# An antibody Fv against a bacterial ABM domain

The surface this antibody covered on its target, a bacterial ABM domain-containing protein, was a helical stretch bordered by loops and beta strands. It offered a mix of hydrophobic, polar and charged side chains.

Target sequence: MKTVVVRYQVKPEAASQNEELIRQVFVQLERERPAGLHYQVFRLQDGLGFLHVASSRGDGPQANPLTTLDAFRNFVANIKERCTEPPQTTLVQLIGKYDGLG

Starting Fv: VH: EVQLVESGGGLVQPGGSLRLSCAASGLPSFFTIESWVRQAPGKGLEWVSVFWFADITNNADSVKGRFTISRDNSKNTLYLQMNSLRAEDTAVYYCARDDLFDFRDVWGQGTTVTVSS VL: DIQMTQSPSSLSASVGDRVTITCRASQSKYSDKNWYQQKPGKAPKLLIYAKSTRYSGVPSRFSGSGSGTDFTLTISSLQPEDFAIYYCQEIDFSSLKMTFGPGTKVDIK

All structures here were computed, and every effect described reflects how a structure predictor scored the interface, with nothing measured. Heavy and light chain residues carry the prefixes H: and L:, target residues have none, and numbering runs sequentially along each chain. Each variant was compared with the parent sequence, the best design up to that point.

## CDR-L3

L:F93T put a small polar residue in place of a phenylalanine that rested against A77. The variant ranked about level with the parent sequence and was not kept. Threonine still touched A77, while contacts elsewhere were both gained and lost, suggesting that the ring was dispensable in this setting.

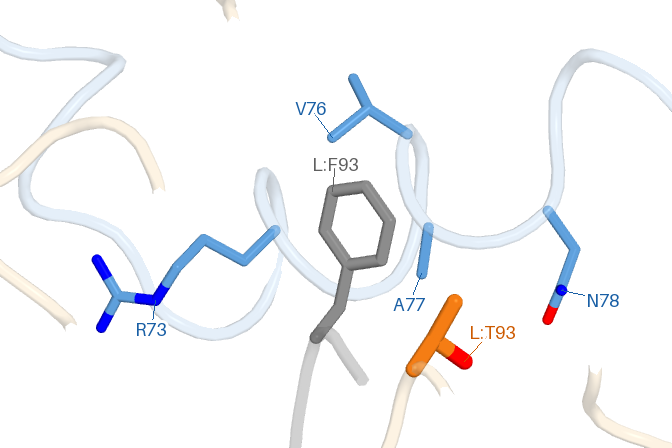
L:F93T near R73, V76, A77 and N78, with the old side chain gray, the new one orange and target residues blue. The close-ups each come from a single predicted structure, whose polar contacts are dashed; only those that persist from model to model count as bonds in the text.

L:K97R exchanged positive residues at a position with no steady hold on the target. The score hardly moved. Arginine made no lasting contact either, and although H:F103 picked up E85, lysine stayed.

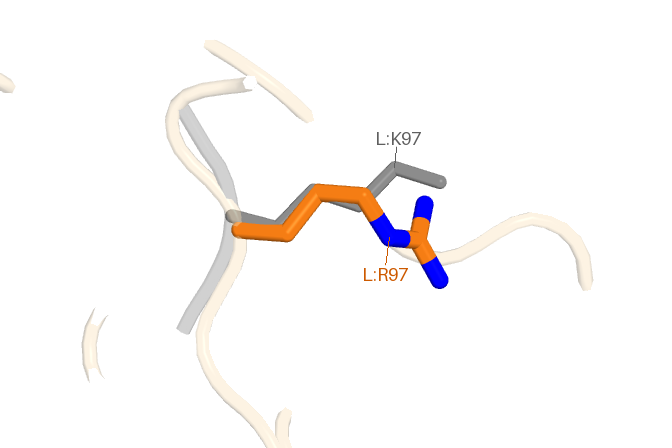
L:K97R, with no target residue close enough to be drawn.

## Around the helix, from A77 to E81

H:F101P replaced a CDR-H3 phenylalanine that lay against V6 and I79. Predicted binding was far worse, and the antibody could no longer be placed with confidence. Proline probably cannot span the gap between strand and helix as the ring did, and it also constrains the backbone.

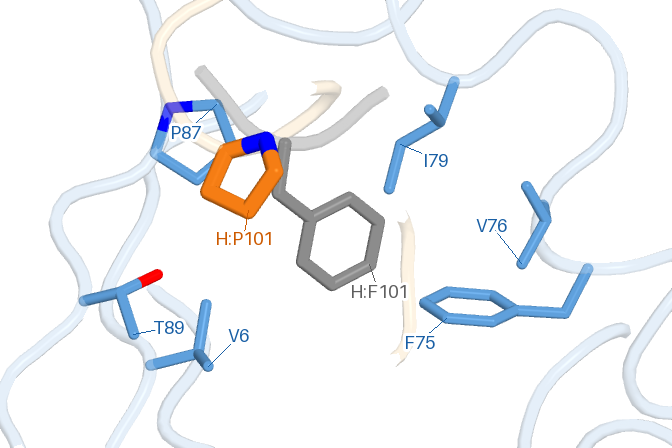
H:F101P beside V6, F75, V76, I79, P87 and T89.

L:A50S added a hydroxyl to the CDR-L2 alanine nestled against K80 and E81. This variant ranked far lower, with no reliable binding geometry. Such a response to one extra atom suggests a tight site with little room even for a small polar group.

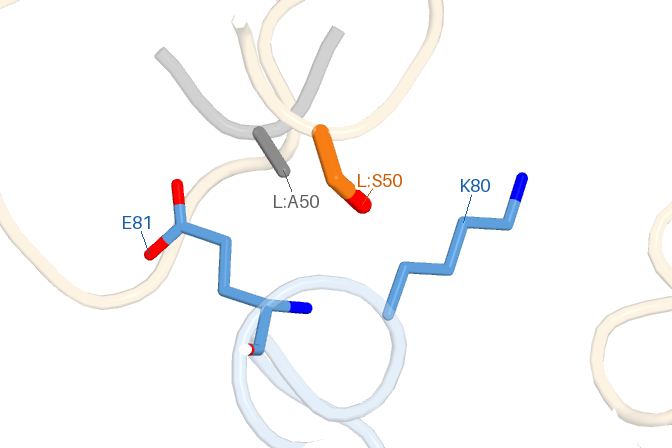
L:A50S next to K80 and E81.

L:F93I tried a branched hydrophobic residue in place of the ring on A77. The modelled interaction got weaker. Isoleucine kept that contact, but H:F53 lost V76 and L:L96 lost R73. Since threonine is also branched and was tolerated, the contacts offer no simple explanation.

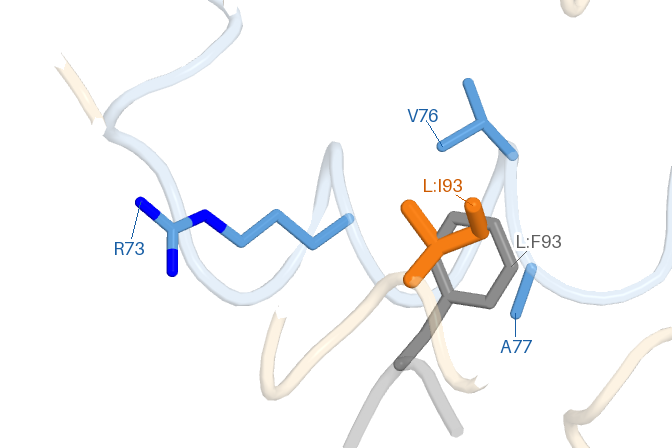
L:F93I with R73, V76 and A77.

L:A50F swapped the alanine against K80 and E81 for a large aromatic residue. It was far inferior by the score and gave no trustworthy pose. With both a polar and a nonpolar enlargement faring badly, lack of space seemed the likeliest cause, and alanine remained.

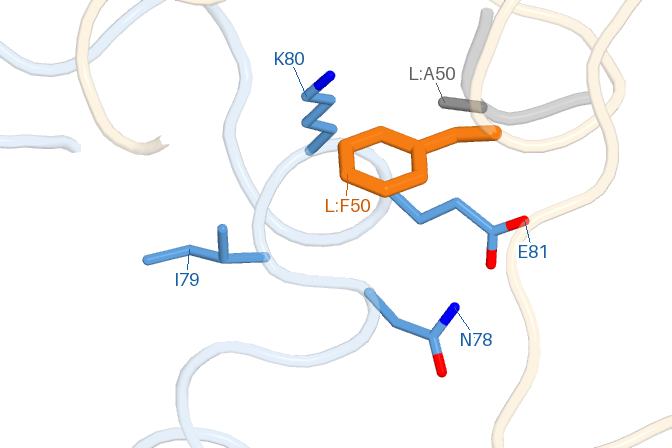
L:A50F, laid onto the parent's pose, with N78, I79, K80 and E81.

## Heavy chain loops and the target's loops

H:P28I altered a CDR-H1 proline that only grazed P61. The ranking was essentially unchanged, so the mutation was left behind. Isoleucine found no steady partner, as might be expected at the rim of the site.

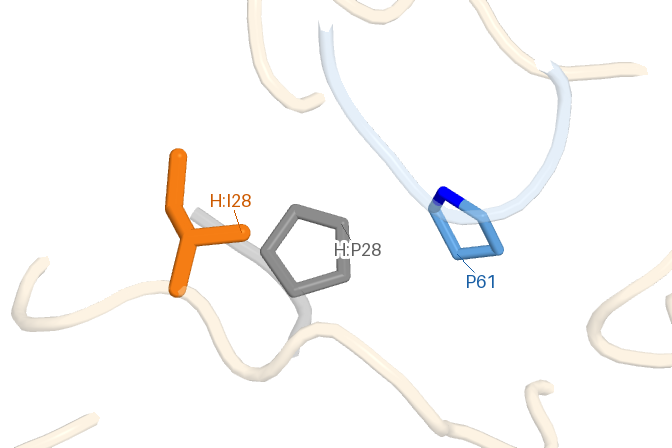
H:P28I near P61.

H:F103M substituted a flexible chain for the CDR-H3 ring lying across K80, C83, P86 and P87. The variant was predicted to bind far worse, and its placement became uncertain. Aromatic faces sit well on prolines and on the hydrocarbon stem of lysine, and methionine probably could not cover the same patch.

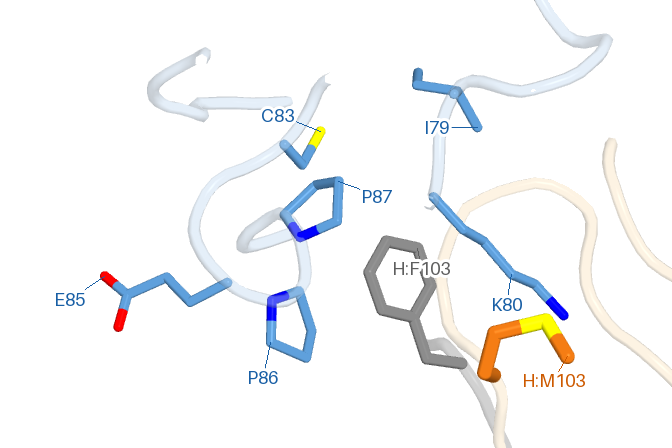
H:F103M, laid onto the parent's pose, with I79, K80, C83, E85, P86 and P87.

H:D55A removed the carboxylate from a CDR-H2 residue touching Q62. The modelled interaction got stronger, and this variant became the parent sequence. Alanine still touched Q62. Nearby, H:F30 moved from V4 to N64, T67 and F72, while H:F31 and H:A54 released T67. The aspartate had formed no salt bridge, so removing it may have spared the cost of stripping water from an unpaired charge.

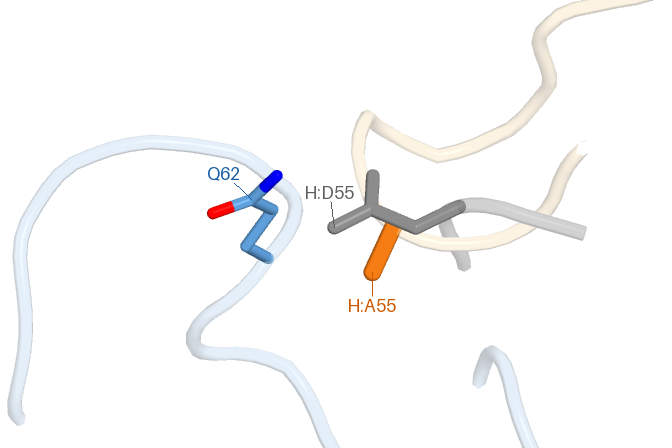
H:D55A beside Q62.

## The exposed face of the helix

H:L100I moved the branch point of a CDR-H3 leucine that sat on V76. It ranked higher and was carried forward alongside H:D55A. Isoleucine held V76 and also reached K80, so its shape apparently fitted better between these residues, one helical turn apart.

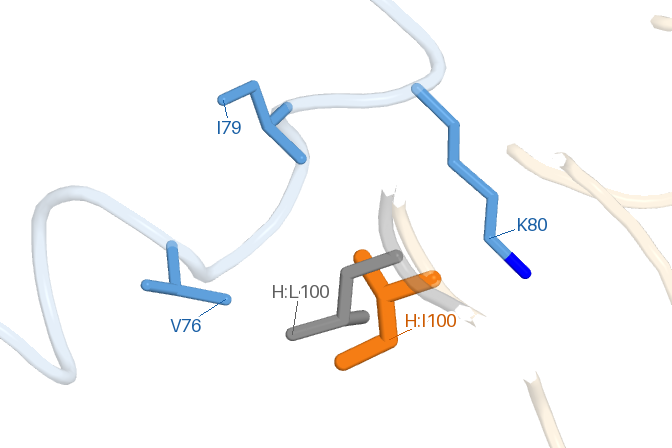
H:L100I with V76, I79 and K80.

L:Y30H put a smaller ring in place of the CDR-L1 tyrosine leaning on N74. The result was inferior by the score. Histidine kept N74, but despite some gains elsewhere, H:I100 lost K80 and H:F30 lost T67. The larger ring may have helped seat the whole antibody.

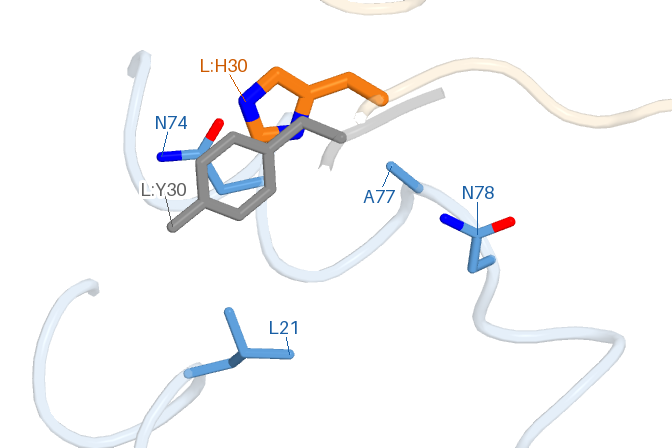
L:Y30H with L21, N74, A77 and N78.

L:S94I enlarged a CDR-L3 serine that just brushed R73 and N74. Predicted binding worsened. Isoleucine touched D70 and made a backbone hydrogen bond with R73, but L:K29 lost its backbone hydrogen bond to N78. New contacts on this polar patch apparently did not make up for disturbing the neighboring loop.

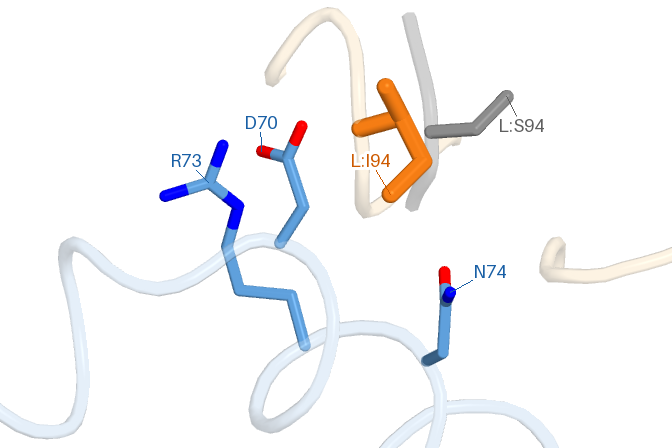
L:S94I beside D70, R73 and N74.

L:F93E introduced an acid where, in the current parent sequence, phenylalanine covered R73, V76 and A77 and made a backbone hydrogen bond with R73. The modelled interaction got much weaker. The pose shifted, and glutamate only skimmed those residues and N78, forming no salt bridge with R73. A charge probably suited the nonpolar V76 and A77 poorly, whereas neutral threonine had been tolerated in the starting design.

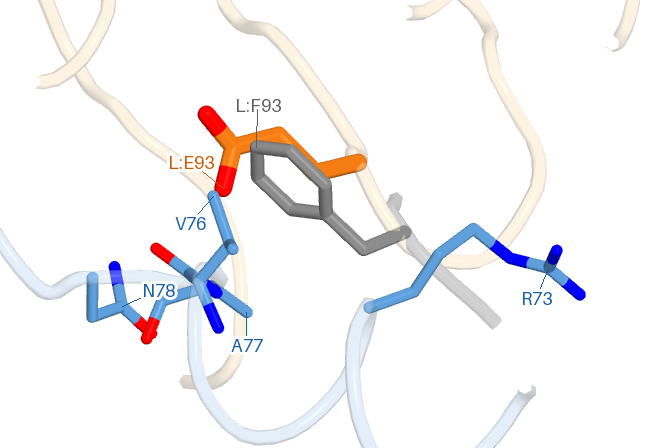
L:F93E with R73, V76, A77 and N78.

## CDR-H1 and the strands

H:F30Y added a hydroxyl to the ring contacting N64, T67 and F72. The variant ranked much the same, and phenylalanine was retained. Tyrosine settled on T89 instead, with gains and losses elsewhere, suggesting that a ring here had several comparable resting places.

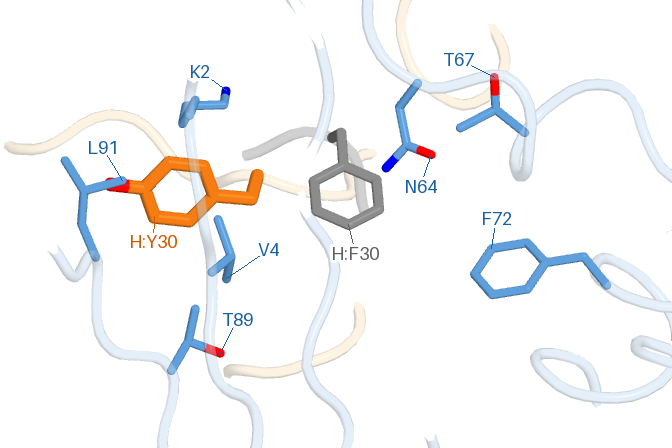
H:F30Y among K2, V4, N64, T67, F72, T89 and L91.

## CDR-H3 and K80

H:D98P replaced the aspartate that formed a salt bridge with K80. It ranked far lower, and no dependable complex emerged. Proline both removes the charge and restricts the base of the loop, and either could have been responsible.

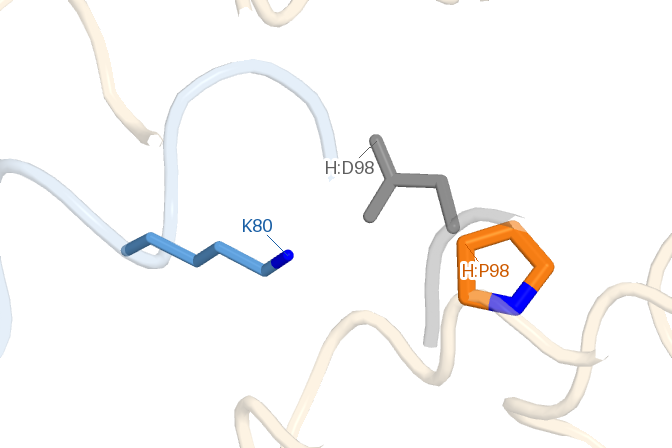
H:D98P next to K80.

H:D98E lengthened that same salt-bridging acid by one methylene. The variant was predicted to bind worse. The bridge to K80 survived, but H:I100 lost K80 and H:F53 lost R73 and V76. Charge alone was evidently not enough, and aspartate's shorter reach probably let its neighbors sit closer.

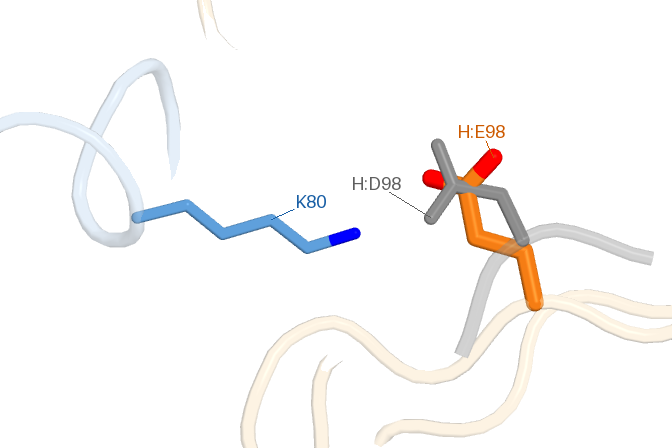
H:D98E next to K80.

H:D105Y put an aromatic residue in place of a CDR-H3 aspartate with no steady target contact. It was superior by the score and was adopted. Tyrosine lay against K80 and hydrogen bonded to it, while H:F30 traded T67 for V4 and T89, and H:F31 regained T67. Tyrosine likely suited the lysine because it offers a ring for the stem and a hydroxyl for polar bonding.

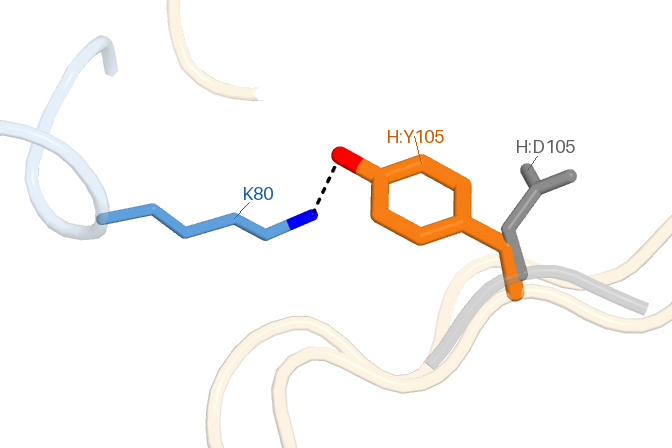
H:D105Y next to K80.

## The assembled interface

The best design combined H:D55A/H:L100I/H:D105Y. It ranked far above the starting Fv, and its interface was predicted with confidence.

Final Fv: VH: EVQLVESGGGLVQPGGSLRLSCAASGLPSFFTIESWVRQAPGKGLEWVSVFWFAAITNNADSVKGRFTISRDNSKNTLYLQMNSLRAEDTAVYYCARDDIFDFRYVWGQGTTVTVSS VL: DIQMTQSPSSLSASVGDRVTITCRASQSKYSDKNWYQQKPGKAPKLLIYAKSTRYSGVPSRFSGSGSGTDFTLTISSLQPEDFAIYYCQEIDFSSLKMTFGPGTKVDIK

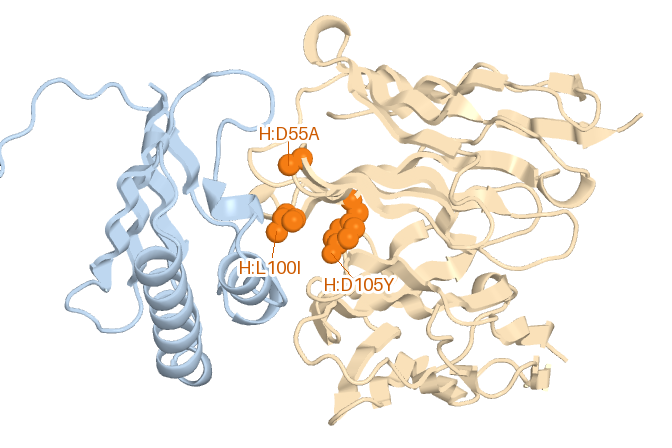
The final complex, with the target pale blue, the binder pale orange and side chains that differ from the start shown as orange spheres.

## What this target wants from a binder

The predictions favor a binder built around K80. That lysine was best served by a short acid at H:D98, a branched hydrophobe at H:I100 and a tyrosine at H:Y105, with L:Y49 alongside and a small alanine at L:A50. Next to it, L:K51 paired with E81.

The nonpolar patches favor aromatic rings: H:F101 on V6, I79 and P87, and H:F103 on K80 and the loop from C83 to P87. Along the helix, H:F31, H:F53, L:F93 and L:Y30 covered much of the face from T67 to A77, while CDR-L1 hydrogen bonded to N78. Near Q62, alanine was preferred to aspartate at H:55. There was more latitude at H:28, H:30 and L:97.

The predictions argue against enlarging L:A50, putting proline at H:98 or H:101, lengthening H:D98, or trading the H:F103 ring for methionine. They also disfavor an acid or isoleucine at L:93, histidine at L:30 and hydrophobic bulk at L:94.